A nanobody against a carrier domain from Bacteroidota

A phenylalanine, set in a helix among leucines, an isoleucine and a cysteine, is the most distinctive residue of the site considered here. The target is a carrier domain-containing protein from Bacteroidota, possibly a single domain of it, and the binder is a 125-residue nanobody. All structures and outcomes come from computation, and none has been measured.

Target sequence: MQHRKRIAIYRALRKLGVPRDEITLASKFNKDLHFDEKDWICLLFLVESRLNISIDDAEIHPSDSIRDFVQLIEMGSQQKSFKS

Starting nanobody: QVQLQESGGGLVQAGGSLRLSCAASGGVDDIVIMGWFRQAPGKEREFVAASLQFIDDPYYADSVRGRFTISRDNAKNTVYLEMNSLKPEDTAVYYCAAKSVNTRGGSGAERFQFWGQGTQVTVSS

Predicted starting complex, target first:
Amino acid sequence: MQHRKRIAIYRALRKLGVPRDEITLASKFNKDLHFDEKDWICLLFLVESRLNISIDDAEIHPSDSIRDFVQLIEMGSQQKSFKS
Amino acid sequence: QVQLQESGGGLVQAGGSLRLSCAASGGVDDIVIMGWFRQAPGKEREFVAASLQFIDDPYYADSVRGRFTISRDNAKNTVYLEMNSLKPEDTAVYYCAAKSVNTRGGSGAERFQFWGQGTQVTVSS
């Protein structure tokens, strides 16, 4: 269950073009990965659709690390269907 | 403001094919995601397929993967949904939707700011 959530996040980052060696729990989205608004929109869409969840992007901050994002998804994702 | 216009819906027998089109106009340079949702009578609207502007590979709902193909013509700001091997359960109103760059907010389908009027697809057995 939690392993599948981490796989989904990893695959979304790879689909966005993030190199494998930059996908670490310490990597920060703005500082290390240089995510802009378009990258965030795509990341959230890919993760929501793959896991069939809804993510409130008000809970995500540009200075967050991959660890912070993984913890958000593992601990508290709403079970609202992405489909609706 | 982005405006979306769908076309290509209709009546088709099971096993048949249809191609839907969605043309975008207005602030098209800001569009990040274009895609399709559908809503059958008495059901919630559900995601079908999406084209993400900066990613070559489209994304599909499990129920349509392998049967539907989304493609994008950037010169025309148009996305297409090629629907093959249609089943009666594909019967629905199909909506084109788009997401532009914005400040944070929304979740799921609520992320999509712009919606077409919908086009009916009916698959008879």
């Amino acid at each position: 269950m939690q392993h599948r959530k981490r796989i989904a996040i990893y695959r979304a980052l790879r689909k966005l073009g993030v190199p494998r060696d930059e996908i670490t729990l310490a990597s920060k989205f703005n500082k290390d990965l240089h995510f802009d608004e378009k990258d965030w929109i795509c990341l959230l869409f890919l993760v929501e659709s793959r896991l069939n969840i809804s993510i409130d992007d008000a809970e995500i901050h540009p200075s967050d690390s991959i660890r912070d994002f993984v913890q958000l998804i593992e601990m508290g994702s709403q079970q609202k269907s992405f489909k609706s | 403001q982005v405006q979306l216009q769908e076309s290509g819906g209709g009546l088709v027998q099971a096993g048949g094919s249809l191609r839907l089109s969605c043309a975008a106009s207005g602030g098209v340079d800001d569009i990040v995601i274009m895609g399709w949702f559908r809503q059958a009578p008495g059901k919630e609207r559900e995601f079908v397929a999406a084209s993400l502007q900066f990613i070559d590979d489209p994304y599909y709902a499990d129920s349509v993967r392998g049967r539907f193909t989304i493609s994008r013509d950037n010169a025309k700001n148009t996305v297409y949904l090629e629907m093959n091997s249609l089943k009666p359960e594909d019967t629905a109103v199909y909506y084109c939707a788009a997401k532009s760059v914005n400040t944070r907010g929304g979740s799921g389908a609520e992320r999509f700011q712009f919606w077409g009027q919908g086009t009916q697809v009916t698959v008879s057995s």

Residues are numbered sequentially along each chain, without an antibody numbering scheme. Each trial applies swaps to the parent, the best nanobody so far. The starting design cannot be placed on the target with confidence.

1. K99→F and R111→S, both in CDR3, reduce predicted binding. The pair removes two positive charges from the loop, but neither parent nor variant docks reliably, so no contact explains the decline.

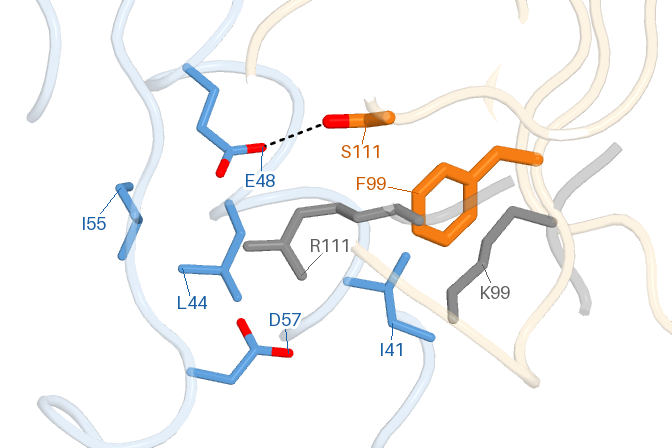
R111→S and K99→F near target I41, L44 and E48, with old side chains in gray, new ones in orange and target residues in blue. Each close-up shows one of several predicted models, with close polar atoms joined by dashes; the text follows the consensus of the predictions, so the two can differ.

2. K99→R and G106→L leave predicted binding essentially unchanged. One swap conserves a charge and the other adds bulk to CDR3. The placement remains uncertain, and the starting design stays the parent.

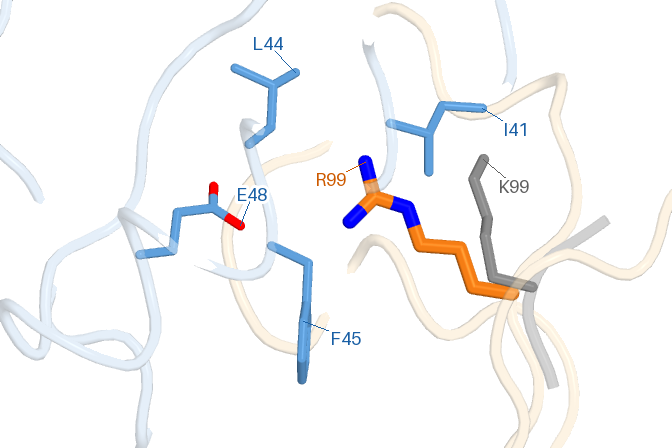
K99→R with target I41, L44, F45 and E48.

3. With F54→T in CDR2, the modelled interface improves greatly. The nanobody now takes up a defined position, with T54 against target K38, D39 and C42. A small polar side chain probably suits this partly charged end of the helix better than a phenyl ring does. The variant becomes the parent.

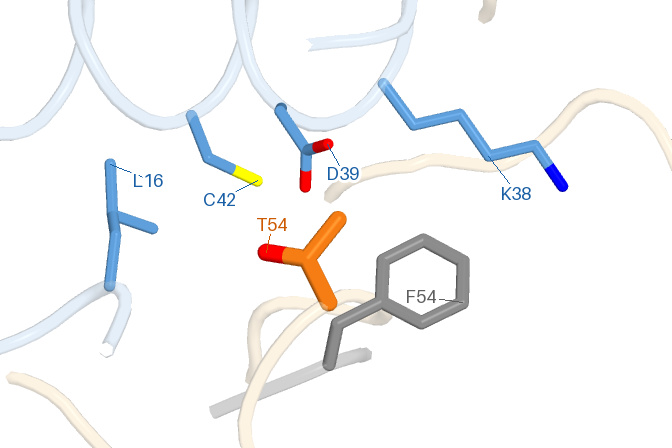
F54→T with target L16, K38, D39 and C42.

4. K99→Q and A109→Q give what is expected to be a much stronger binder. Q99 rests on target I41, as the lysine did. Where alanine made no lasting contact, Q109 lies against target F82 and hydrogen-bonds to the backbone of F82 and K83. Framework F47 also reaches target F82, and the backbones of binder G106 and G108 bond to target D57 and E48 respectively, although V101 leaves target I41. Glutamine's long reach and amide plausibly secure the target's C-terminal tail, but neither swap is tested alone. Both are carried forward.

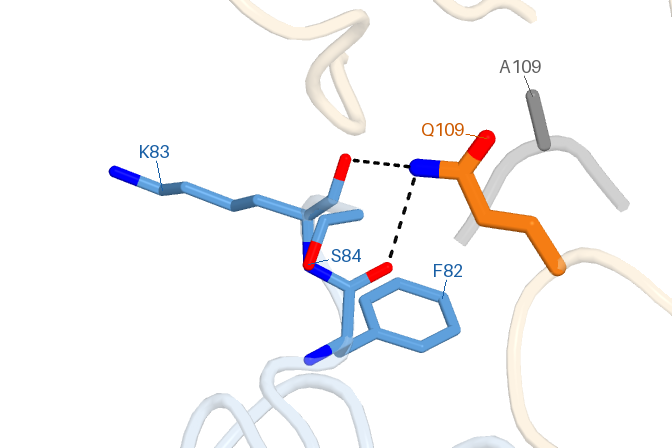
A109→Q with target F82, K83 and S84.

5. After L52→W, I55→T and N102→Y, the modelled interface deteriorates sharply. Binder L52 touches target C42, F45 and L46, whereas tryptophan keeps only C42. Threonine gives up the hold of binder I55 on target K15 and L16, and Y102 merely grazes target E37, losing a backbone hydrogen bond. Weaker hydrophobic packing by CDR2 is a likely cause, though all three swaps shed contacts.

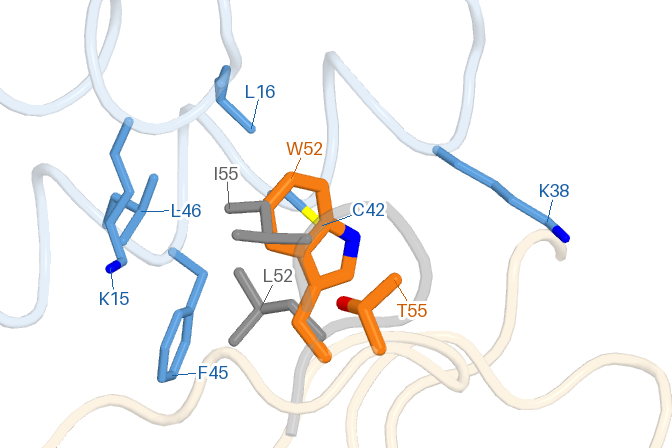
L52→W and I55→T with target K15, L16, C42, F45 and L46.

6. S107→R makes no appreciable difference to predicted binding. Serine lies against target S54 and I55; arginine keeps S54 and trades I55 for a salt bridge with target D56. An exposed ion pair may repay little more than the cost of stripping away its water. Serine is retained.

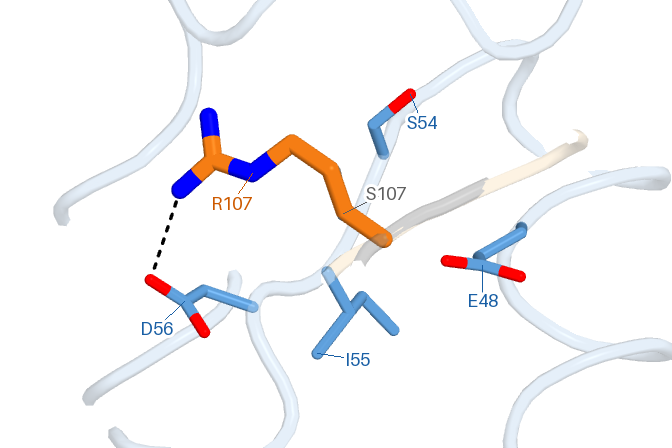
S107→R with target E48, S54, I55 and D56.

7. The G108→V variant is expected to be a weaker binder. Valine packs against target F45, E48 and S49, but glycine's backbone hydrogen bond to E48 disappears. Although binder R111 gains a salt bridge with target D57, framework F37 and F47 lose target F82, and I33 loses target I41. The added side chain seems to disturb the fit well beyond its own position.

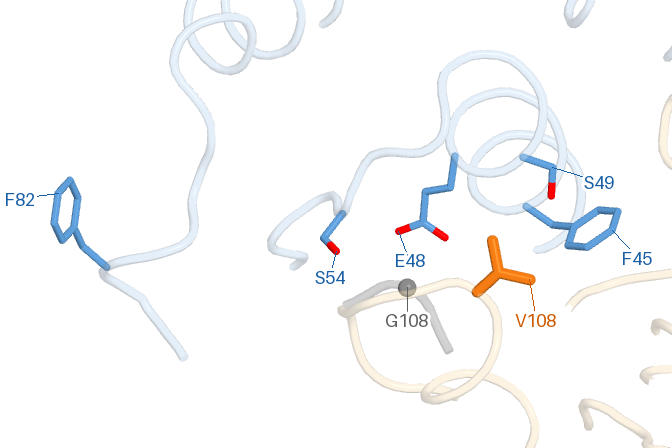
G108→V with target F45, E48, S49, S54 and F82.

8. Predicted binding is unchanged by G106→A. Alanine preserves the backbone-to-backbone hydrogen bond with target D57, and the backbones of binder 105 and 106 form further bonds to that residue. The methyl group appears to be tolerated without benefit, and the parent keeps glycine.

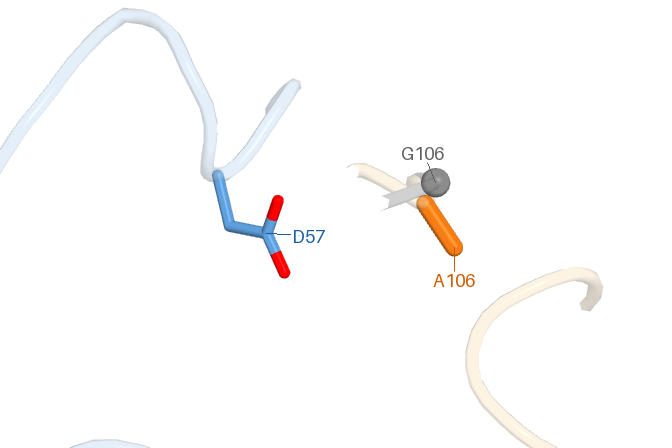
G106→A with target D57.

9. Together, I33→T, G106→A and G108→L reduce predicted binding severely. In CDR1, I33 spans target I41, C42 and F45, while threonine scarcely reaches C42. A106 rests on target D56, and the backbone bond to target D57 passes to binder G105. L108 keeps the bond to target E48 and adds packing on F45 and S49, yet the framework again loses target F82. Since G106→A is neutral alone, suspicion falls on the other two swaps.

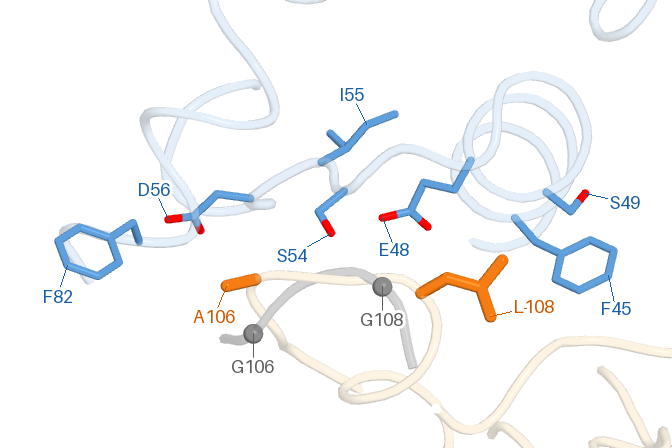
G108→L and G106→A with target F45, E48, S49, D56 and F82.

10. I55→F, Y59→F and G108→K yield a far weaker binder in the model. Binder F55 extends from target K15 and L16 to C42 and L46, while F59, lacking the hydroxyl, loses target K15 and R50. K108 keeps the backbone bond to target E48 and hydrogen-bonds to S49. Once more, a side chain at 108 coincides with F37 and F47 leaving target F82, which may outweigh the local gains, though the three effects cannot be separated.

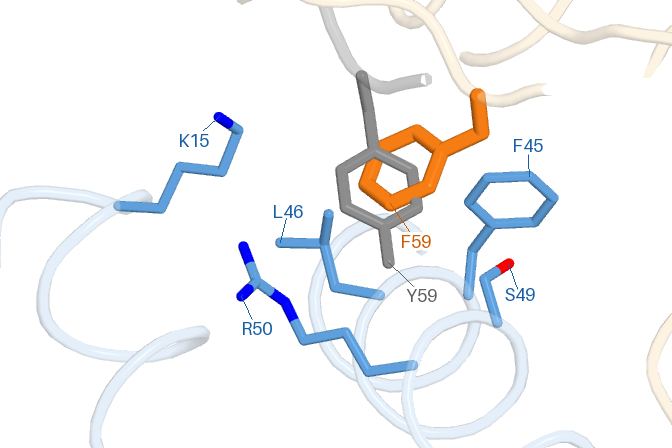
Y59→F with target K15, F45, L46, S49 and R50.

11. With P58→T, V101→T and R104→K, predicted binding is improved. Positions 58 and 104 go from marginal contact with the target to nothing persistent, and T101 sits on target E37 and K38 just as valine did. The gains lie elsewhere: the backbone of binder D29 bonds to target K38, binder D57 meets target K15, and Y59 hydrogen-bonds to the backbone of target S49. Binder I33, F37 and Q53 lose contact or bonding with target C42, F82 and K38 respectively. The benefit may be indirect, perhaps from CDR2 relaxing without its proline. All three swaps enter the parent.

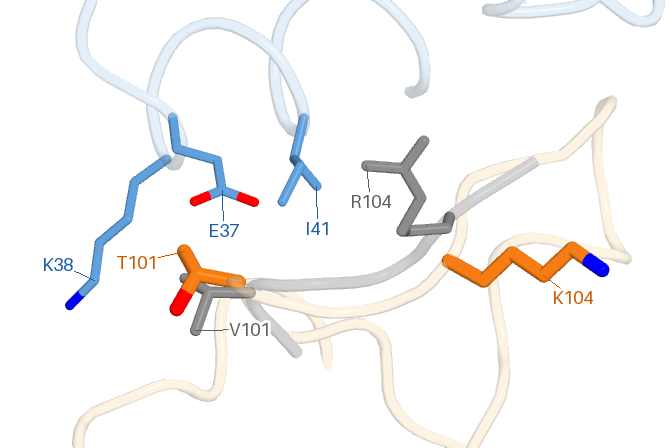
V101→T and R104→K with target E37, K38 and I41.

12. I31→L and V32→R in CDR1 cause a large fall in predicted binding, and the nanobody no longer docks reliably. In the parent, I31 only brushes target K38, while V32 nestles against target K38 and I41. A long, positive arginine beside that lysine is the likelier problem, although it is not tested separately.

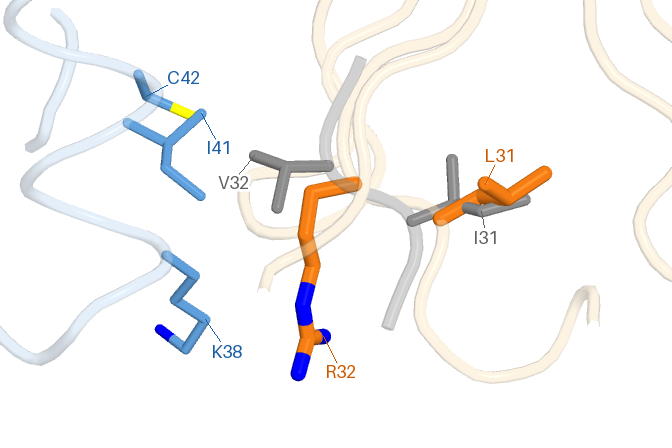
V32→R and I31→L with target K38, I41 and C42.

13. The modelled interface deteriorates with G105→V and G108→T. Neither new residue holds a steady contact, and the backbone bond from 108 to target E48 is gone. Binder S107 leaves target D56 and Q109 releases target F82, despite a new salt bridge between R111 and target D57. Branched side chains may deny CDR3 a shape that its glycines allow.

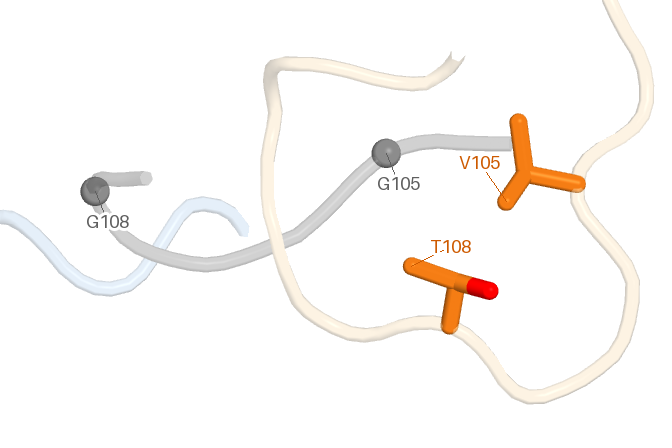
G108→T and G105→V, with the old binder laid onto the new pose and no target residue near enough to be drawn.

14. I33→L, G105→R and R111→N are expected to make a much weaker binder. L33 keeps target F45 but loses I41. In the parent, R111 packs on target L44, pairs with E48 and bonds to the backbone of target I55; asparagine manages only a hydrogen bond to E48. R105 takes over those roles and also pairs with target D57, but G106 loses its bonds to that aspartate and Y59 its bond to target S49. Relocating the arginine apparently fails to make up for these losses.

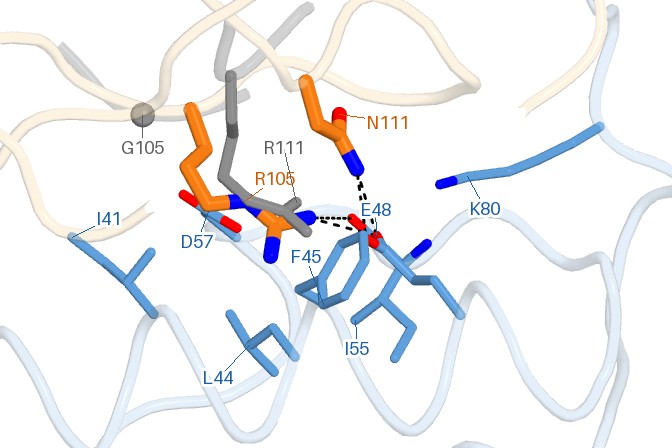
G105→R and R111→N with target L44, E48, I55 and D57.

15. Predicted binding is greatly reduced by I33→F and Y59→L, and the placement becomes uncertain. Both original residues lie against target F45, with I33 also on target I41 and Y59 bonded to the backbone of target S49. Phenylalanine may crowd the helix, and leucine offers neither ring nor hydroxyl; either could be responsible.

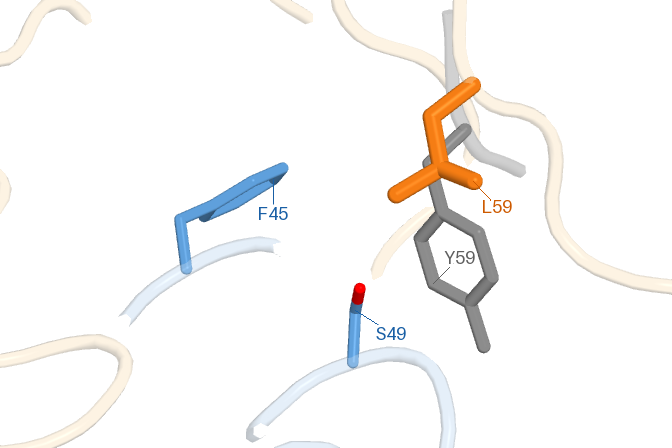
Y59→L with target F45 and S49.

16. T101→V, which restores the original residue, leaves predicted binding about the same. These similarly shaped side chains both rest on target E37 and K38, so the hydroxyl seems dispensable. The gain in trial 11 therefore probably comes from P58→T, R104→K or both. The parent keeps threonine.

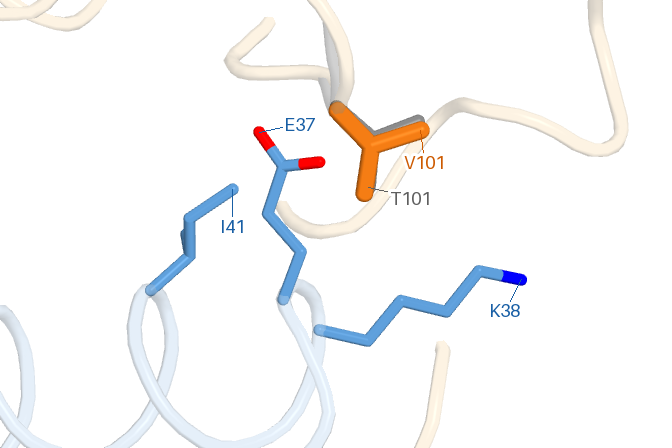
T101→V with target E37, K38 and I41.

The best design is that of trial 11, carrying F54→T, P58→T, K99→Q, V101→T, R104→K and A109→Q. It is confidently placed and is predicted to bind far better than the starting nanobody.

Final nanobody: QVQLQESGGGLVQAGGSLRLSCAASGGVDDIVIMGWFRQAPGKEREFVAASLQTIDDTYYADSVRGRFTISRDNAKNTVYLEMNSLKPEDTAVYYCAAQSTNTKGGSGQERFQFWGQGTQVTVSS

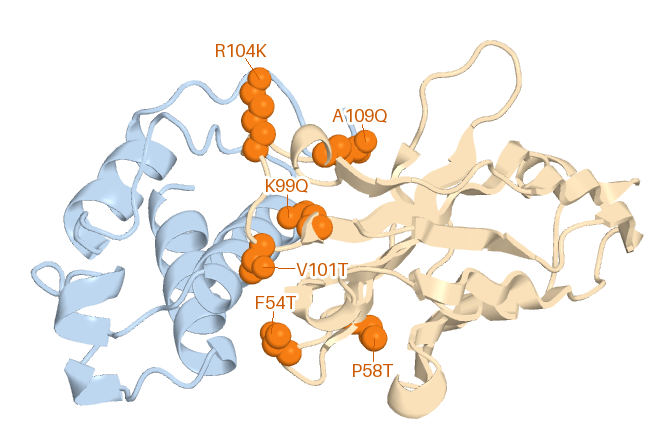
The whole final complex, with the target in pale blue, the binder in pale orange and side chains that differ from the start as orange spheres.

The predictions favor a binder that surrounds target F45 with hydrophobic side chains, here I33, F47, A50, L52, Y59 and F112. Aliphatic residues suit binder positions 32, 33, 52 and 55, which cover target I41, C42, L46 and L16, and tyrosine at 59 adds a hydrogen bond to the backbone of target S49. Around this core, the models favor polar partners: a small threonine at 54 beside target K38, binder D57 opposite target K15, R111 opposite target E48, and glutamine at 109 to hold the backbone of target F82 and K83. Glycine is preferred at 108, where the main chain bonds to target E48, while positions 101, 106 and 107 allow some variation.

The predictions argue against phenylalanine at 54 and against the larger residues tried at 108. Less certainly, because those swaps come in groups, they disfavor arginine at 32 and replacement of I33, L52, I55, Y59 or R111. An extra contact or salt bridge is not enough in itself: the modelled interface is best when the packing around target F45 and the hold on the target's tail are maintained together.